Researcher: An aspartate on a helix of Protein S100 sits amid a cluster of hydrogen bonds from our nanobody, beside a hydrophobic patch and a loop.

The target sequence is: MPFNAKTLTFSLRIMSSELEKAMITIVQVFHKYSRHKCKLKKADLKDLINNEMSQFIMKIQDKDTLDLLFSDLDQNGDREIDFHEFIPLIAMVTSACHDLFILEHSH

The starting nanobody is: QLQLVESGGGLVQAGGSMRLSCAASGTSRPAYMGWHRQAPGKQRELVAKISIAKTYYDDSVKGRFTISRDNTKNTVYLQMNSLKVEDTAVYYCAARTLRGFEKEYWGQGTQVTVSS

A model of the two together, with the target as the first chain:
Amino acid sequence: MPFNAKTLTFSLRIMSSELEKAMITIVQVFHKYSRHKCKLKKADLKDLINNEMSQFIMKIQDKDTLDLLFSDLDQNGDREIDFHEFIPLIAMVTSACHDLFILEHSH
Amino acid sequence: QLQLVESGGGLVQAGGSMRLSCAASGTSRPAYMGWHRQAPGKQRELVAKISIAKTYYDDSVKGRFTISRDNTKNTVYLQMNSLKVEDTAVYYCAARTLRGFEKEYWGQGTQVTVSS
Repeated sequence: MPFNAKTLTFSLRIMSSELEKAMITIVQVFHKYSRHKCKLKKADLKDLINNEMSQFIMKIQDKDTLDLLFSDLDQNGDREIDFHEFIPLIAMVTSACHDLFILEHSH
Repeated sequence: QLQLVESGGGLVQAGGSMRLSCAASGTSRPAYMGWHRQAPGKQRELVAKISIAKTYYDDSVKGRFTISRDNTKNTVYLQMNSLKVEDTAVYYCAARTLRGFEKEYWGQGTQVTVSS
């Protein structure tokens, strides 16, 4: 049988907790935009952010903003973002969501 | 909005150490934080910054200064060792958020004076 990442990941989501499902979703979204290379080029990162994170990160339309974020994540300087280099962005955005949650519940 | 409050400045003898703190508060979490300084008669210059995944240091402070952050407190620190008279300046904290990269927020500044 040919390998099908969507089928395997779907089975894991059926058997998983809500937190495990959320983590699987993060992996799935990364691979949606990185495709067969499993790495994001600058244009792929722009599309991922603008399509999937627009409530948390202002849509990126200018080159300087994209260059700033991309170069920050690209730790080894190879002009591609692997999954491990992507994770710090998720951590920062999730932390920002938590701060908003706390503010809403302190009112 | 984001408000920044620096602390930790003061007078220190050359060769000494000092730690600056900058606490961020407000409705947004800072993604990028850093320290700038302005000596009398000079332009403000970047000293160190910490971003999502990287740190940067000006060549004049490499090996002597260390920037770090505590994400649970939204606080950034600047540990300054082997201080020189040339490090005398007002030190300003600066920050940016992910949602509004174009807006840079600034603190009021804290004076650091290094005496020989």

How do they meet?

Modeller: Every structure and binding outcome here is a computed prediction, and none comes from an experiment. Numbering is sequential along each chain, with no antibody scheme. That aspartate is target D72, held by CDR2. CDR1 lies along the helix bearing target M92 and D99, while CDR3 reaches the loop around target I57. Each mutant is compared with the incumbent, the best design so far.

Researcher: Take R29→F in CDR1. The arginine lies against target M92, S95 and A96, hydrogen-bonds to the S95 backbone and forms a salt bridge with D99.

Modeller: That is expected to be a weaker binder. The mutant cannot be placed reliably, so the lost polar bonds are only a possible cause.

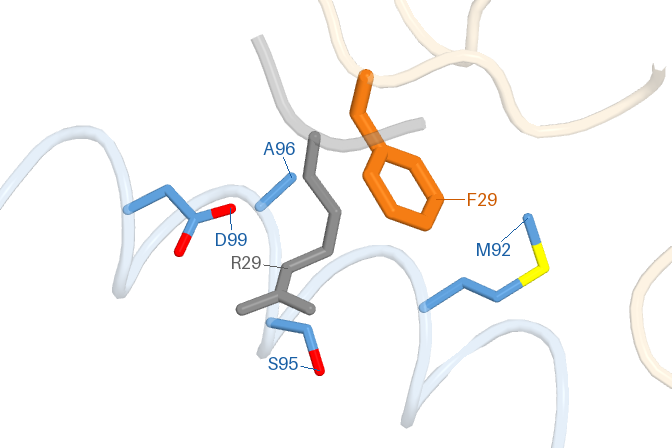
R29→F beside target M92, S95, A96 and D99, with the old side chain gray, the new one orange and target residues blue. Dashes in these pictures mark polar contacts in a single prediction; a bond that most other predictions lack is treated as absent in the text.

Researcher: What about R99→M in CDR3, where the arginine hydrogen-bonds to the backbone of target Q55?

Modeller: Predicted affinity decreases, and the binding geometry becomes uncertain. Methionine is long and flexible too, but its side chain cannot donate that hydrogen bond, which may matter.

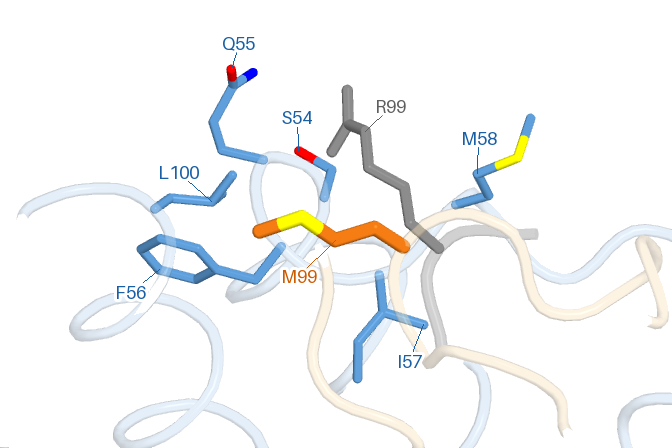
R99→M beside the target loop from S54 to M58.

Researcher: And R29→I, replacing the arginine that pairs with target D99?

Modeller: A predicted loss, with no dependable structure to inspect. A short, branched hydrocarbon may be a poor match for the polar end of this patch.

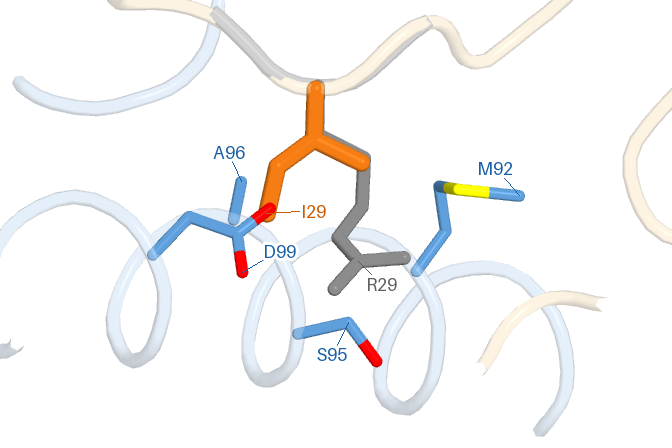
R29→I, overlaid on the earlier design's pose, with target M92, S95, A96 and D99.

Researcher: In CDR3, F101 rests against target T65. What does F101→L do?

Modeller: It is predicted to be beneficial, and this mutant becomes the incumbent. Leucine only grazes target I57, T65, L68 and L69. Binder A53 gains contact with target L73 and P88 and trades packing against Q75 for a backbone hydrogen bond, while binder R29 eases away from target S95. The smaller side chain may let the whole nanobody settle differently.

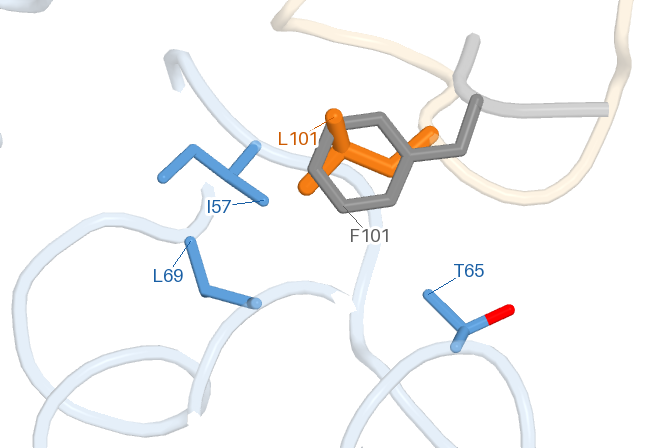
F101→L with target I57, T65 and L69.

Researcher: With L101 carried forward, how does R29→Y fare? The arginine still forms its salt bridge with target D99.

Modeller: It is predicted to be neutral, so arginine stays. Tyrosine lies across target M92, S95, A96 and D99, and that packing plausibly offsets the missing charge pair.

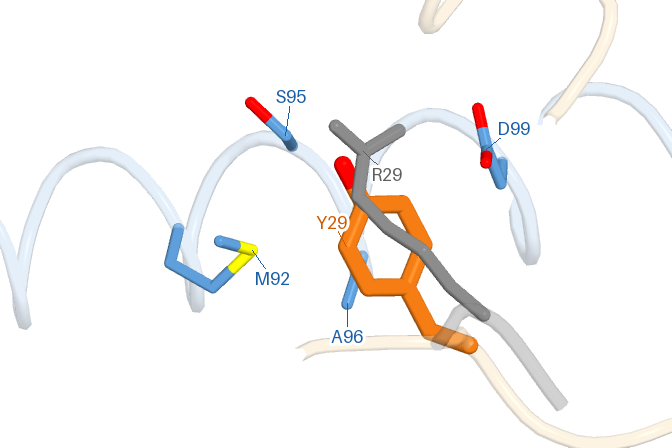
R29→Y with target M92, S95, A96 and D99.

Researcher: And R29→F on this incumbent, replacing the same partner of target D99?

Modeller: Predicted affinity decreases. Phenylalanine covers the same residues as tyrosine, and binder K54 loses its hydrogen bond to the target D74 backbone. The rings differ only by a hydroxyl, suggesting that this position prefers a polar tip.

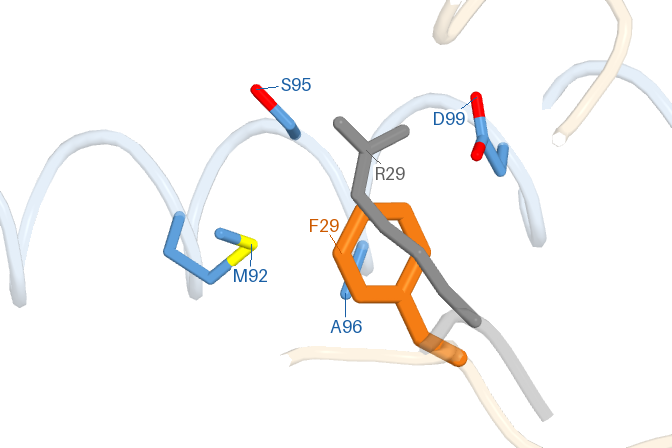
R29→F with target M92, S95, A96 and D99.

Researcher: E102 in CDR3 just brushes target M58, D62 and T65. What happens with E102→A?

Modeller: Expected binding is about the same, and the incumbent stands. Alanine remains in light contact with target D62 and T65. The glutamate apparently contributes little in this design.

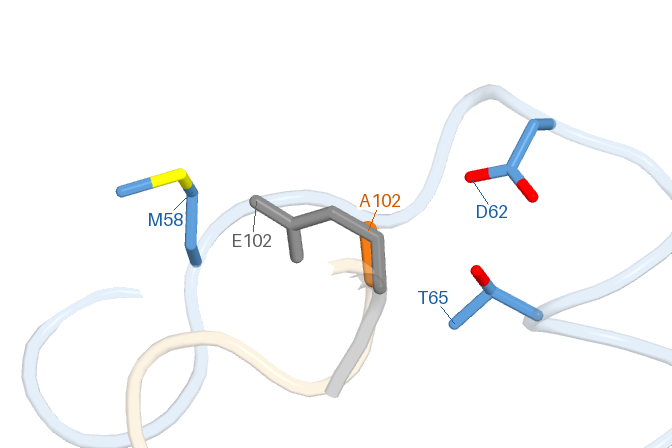
E102→A with target M58, D62 and T65.

Researcher: L98, also in CDR3, nestles against target I57, M92 and V93. How about L98→Q?

Modeller: A large predicted loss, leaving no trustworthy placement. Glutamine is similar in size, but its amide would probably give up water without finding hydrogen-bond partners among those hydrophobic side chains.

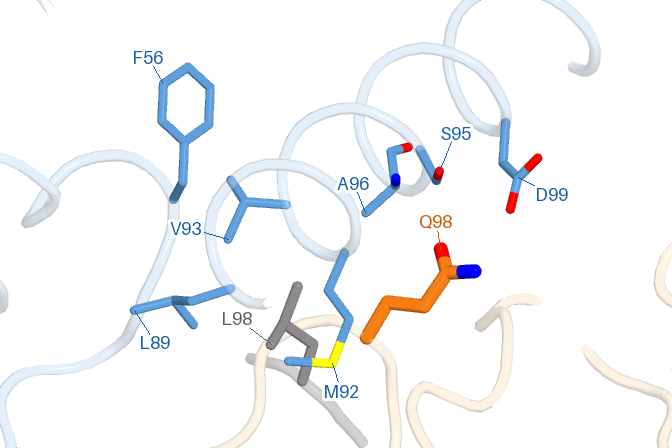
L98→Q with target F56, L89, M92, V93 and A96.

Researcher: Consider L101→P, where the leucine skims target I57, T65, L68 and L69.

Modeller: That is expected to be a much weaker binder, and its contacts are unresolved. Proline restricts the backbone and removes an amide hydrogen, so it may distort CDR3 even from a position with little direct contact.

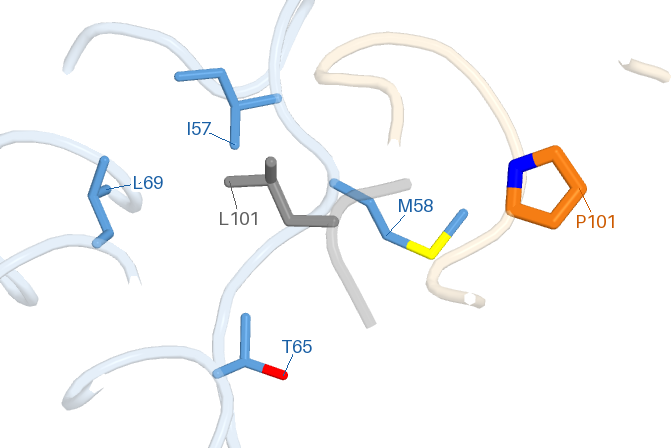
L101→P, overlaid on the earlier design's pose, with target I57, M58, T65 and L69.

Researcher: In CDR2, A53 bonds through its backbone to target D72 and Q75 and fits against D72, L73 and P88. What of A53→R?

Modeller: It is predicted to be deleterious. Arginine keeps most of those contacts and adds hydrogen bonds to target Q75 and the H84 backbone. However, its own backbone bond to Q75 disappears, and binder I52 loses target L89. The extra bulk may unseat CDR2 enough to outweigh the new bonds.

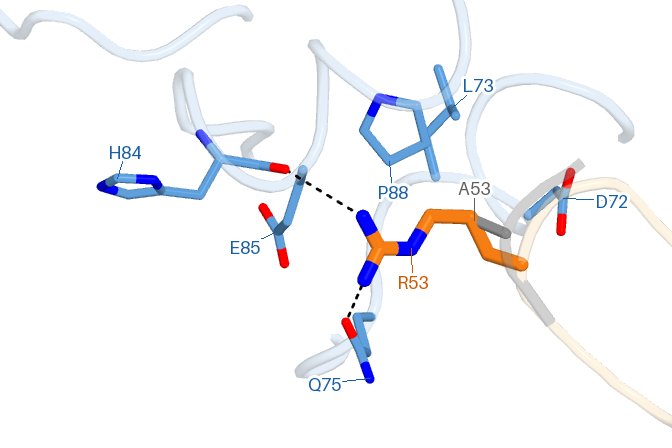
A53→R with target D72, L73, Q75, H84 and P88.

Researcher: Binder R99 now bonds to the target Q55 backbone and pairs backbone to backbone with M58. What does R99→Q give?

Modeller: A predicted loss. Glutamine makes only glancing contact with target F56 and M58. Binder Y32 loses its hydrogen bond to target D72 and binder L98 leaves target I57, though binder R29 and L101 gain packing against target S95 and T65, respectively. Arginine's reach probably helps anchor CDR3.

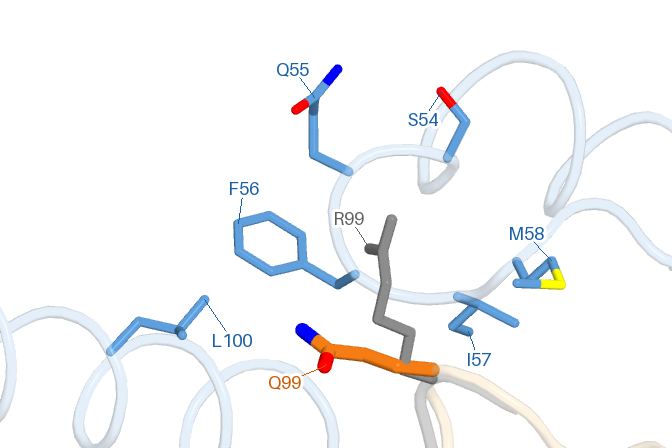
R99→Q with target Q55, F56, I57 and M58.

Researcher: K54 in CDR2 bonds to the backbones of target S71 and D74, lies against D72 and Q75, and bonds to D72 through its own backbone. And K54→N?

Modeller: Predicted affinity is essentially unchanged, so lysine stays. Asparagine retains the backbone bond to target D72 and adds a side-chain bond to that residue's backbone. One polar arrangement seems able to replace another.

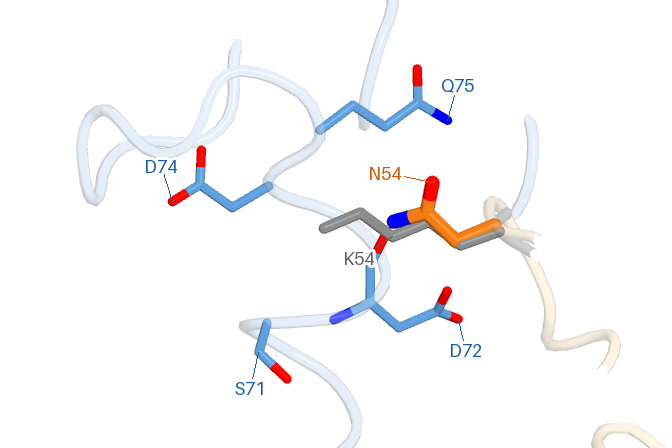
K54→N with target S71, D72, D74 and Q75.

Researcher: What about K54→F, at that same lysine spanning target S71 to Q75?

Modeller: It is predicted to be strongly deleterious, and no reliable complex emerges. Lysine and asparagine can both donate side-chain hydrogen bonds to the target backbone. A bulky nonpolar ring cannot, which may explain the difference.

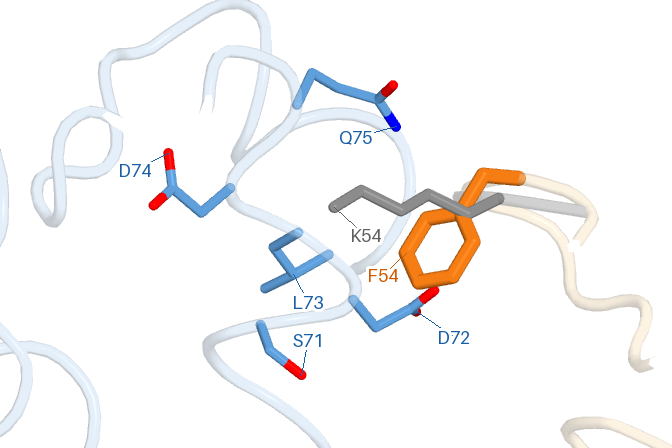
K54→F, overlaid on the earlier design's pose, with target S71 through Q75.

Researcher: How does R99→V fare, given the arginine's bonds to the target Q55 and M58 backbones?

Modeller: Predicted affinity decreases sharply. The bound arrangement is unclear, but valine lacks arginine's reach and polar tip, and could leave CDR3 poorly attached to the loop.

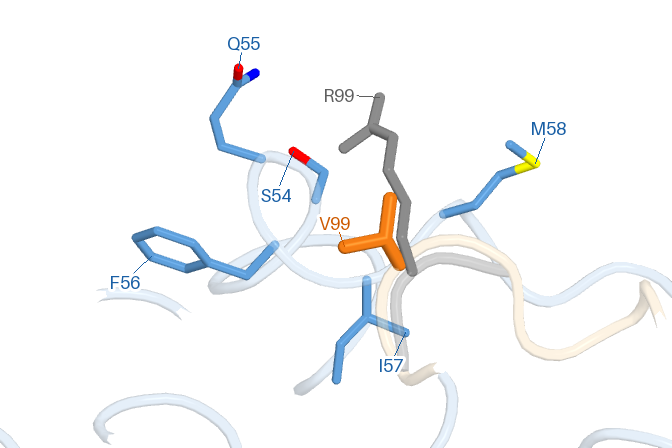
R99→V beside target S54 through M58.

Researcher: And R99→S, putting a small polar residue where arginine holds target Q55 and M58?

Modeller: This mutant is expected to be a weaker binder. Serine only brushes target F56 and M58, and neither hydrogen bond survives, although binder L101 settles against target T65. Polarity without length appears insufficient.

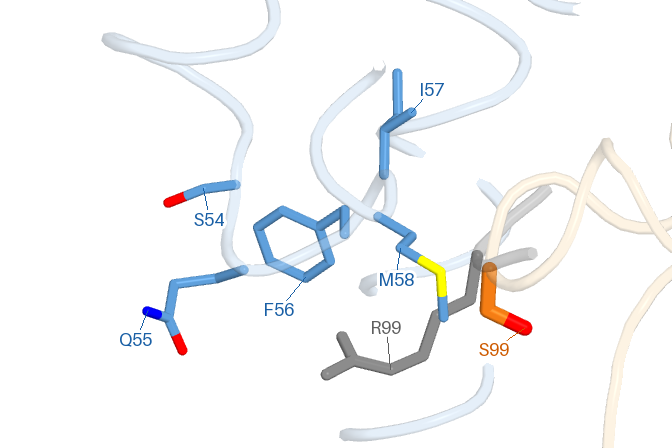
R99→S beside target S54 through M58.

Researcher: G100 in CDR3 has no consistent contact with the target. What does G100→D do?

Modeller: It brings a predicted gain, and D100 joins L101 in the incumbent. The aspartate rests against target M58, with no salt bridge apparent. The benefit may come from that added surface, or from a less flexible CDR3 once glycine is replaced.

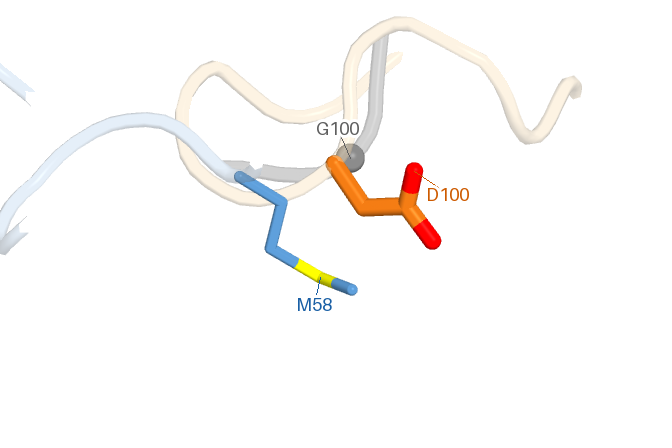
G100→D with target M58.

Researcher: In this incumbent, binder R99 bonds to the target S54 backbone, and both lies against M58 and pairs with its backbone. What about R99→I?

Modeller: The swap is predicted to be deleterious. Isoleucine keeps just the backbone pairing with target M58, and binder Y32 loses its hydrogen bond to target D72. This again suggests that arginine's side chain matters beyond the backbone pairing.

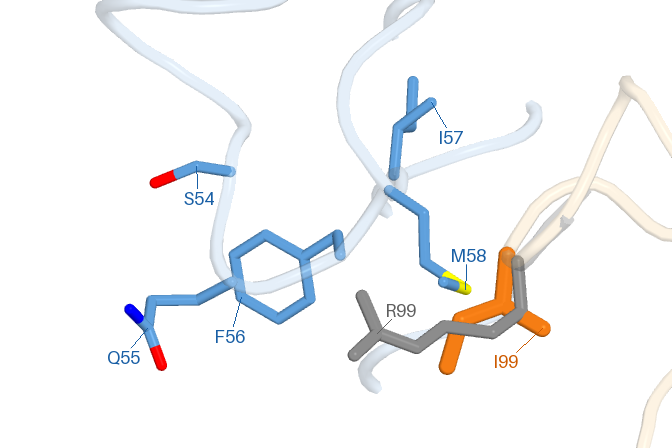
R99→I beside target S54 through M58.

Researcher: S51 in CDR2 touches target D72 and hydrogen-bonds to it. How does S51→G come out?

Modeller: Predicted affinity increases, and the incumbent takes on G51. Glycine hardly contacts target D72, but neighbouring binder I52 now reaches target L73. Extra room or backbone freedom may let CDR2 seat more closely, repaying the lost hydrogen bond.

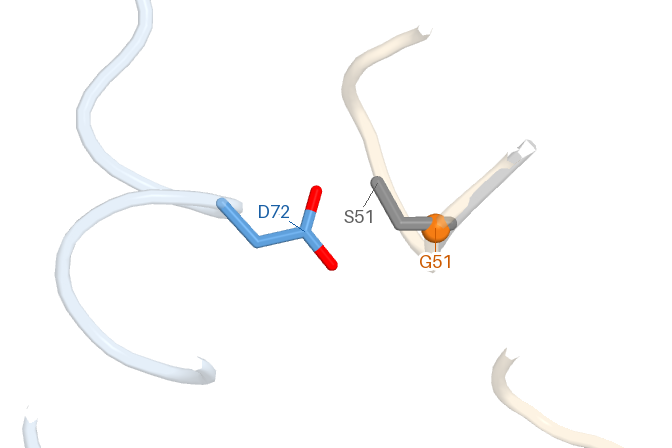
S51→G with target D72.

Researcher: And G51→Y, where the glycine has only that faint contact with target D72?

Modeller: A large predicted loss. Tyrosine presses against target L68 and D72, while binder R96 loses its contact with L68. The ring probably crowds a spot better left open.

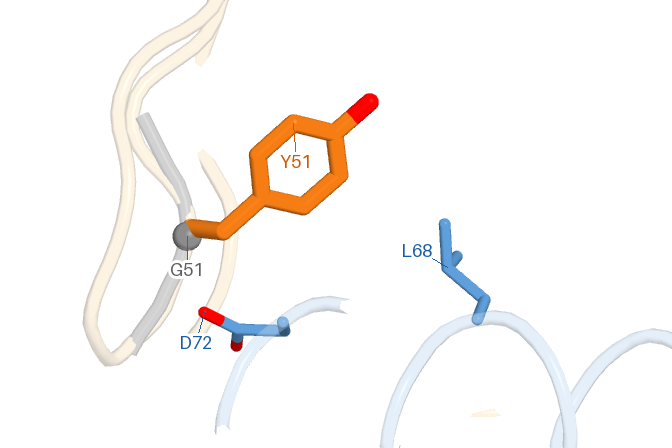
G51→Y with target L68 and D72.

Researcher: Which design is best overall?

Modeller: The one carrying S51→G + G100→D + F101→L, which is expected to be a much stronger binder than the start and has a confidently modelled interface.

Its sequence is: QLQLVESGGGLVQAGGSMRLSCAASGTSRPAYMGWHRQAPGKQRELVAKIGIAKTYYDDSVKGRFTISRDNTKNTVYLQMNSLKVEDTAVYYCAARTLRDLEKEYWGQGTQVTVSS

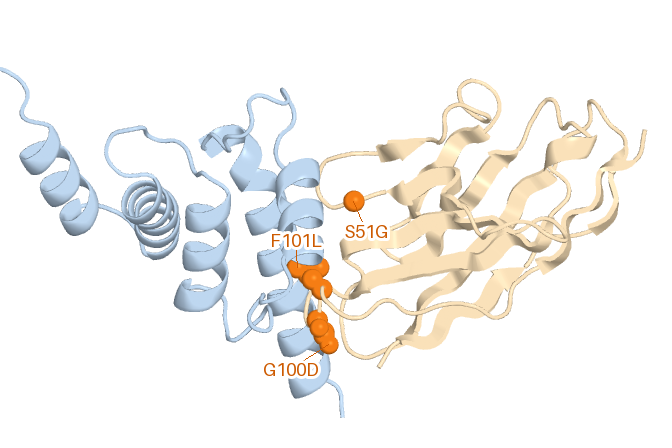
The whole final complex, with the target pale blue, the binder pale orange and the side chains that differ from the start as orange spheres.

Researcher: So what does this target want from a binder?

Modeller: The predictions favor a compact CDR2 around target D72, with hydrogen bonds from the backbones of binder I52, A53 and K54, helped by Y32 in CDR1. They prefer glycine at binder position 51, alanine over arginine at 53, and a hydrogen-bond donor such as lysine or asparagine at 54.

In CDR3, they favor hydrophobic L98 against target I57, M92 and V93, and R99 gripping the target loop's backbone, where every replacement tried lowers predicted affinity. Aspartate suits binder position 100 and leucine suits 101. Binder position 102 tolerates alanine in an earlier incumbent, though its glutamate bonds to the target Q61 and D62 backbones in the final design. In CDR1, position 29 does best with a long, polar-tipped side chain, arginine or tyrosine, near target D99.

On the binder, the predictions argue against bulk at 51 or 53, a polar residue at 98, proline at 101, and purely nonpolar side chains at 29, 54 or 99.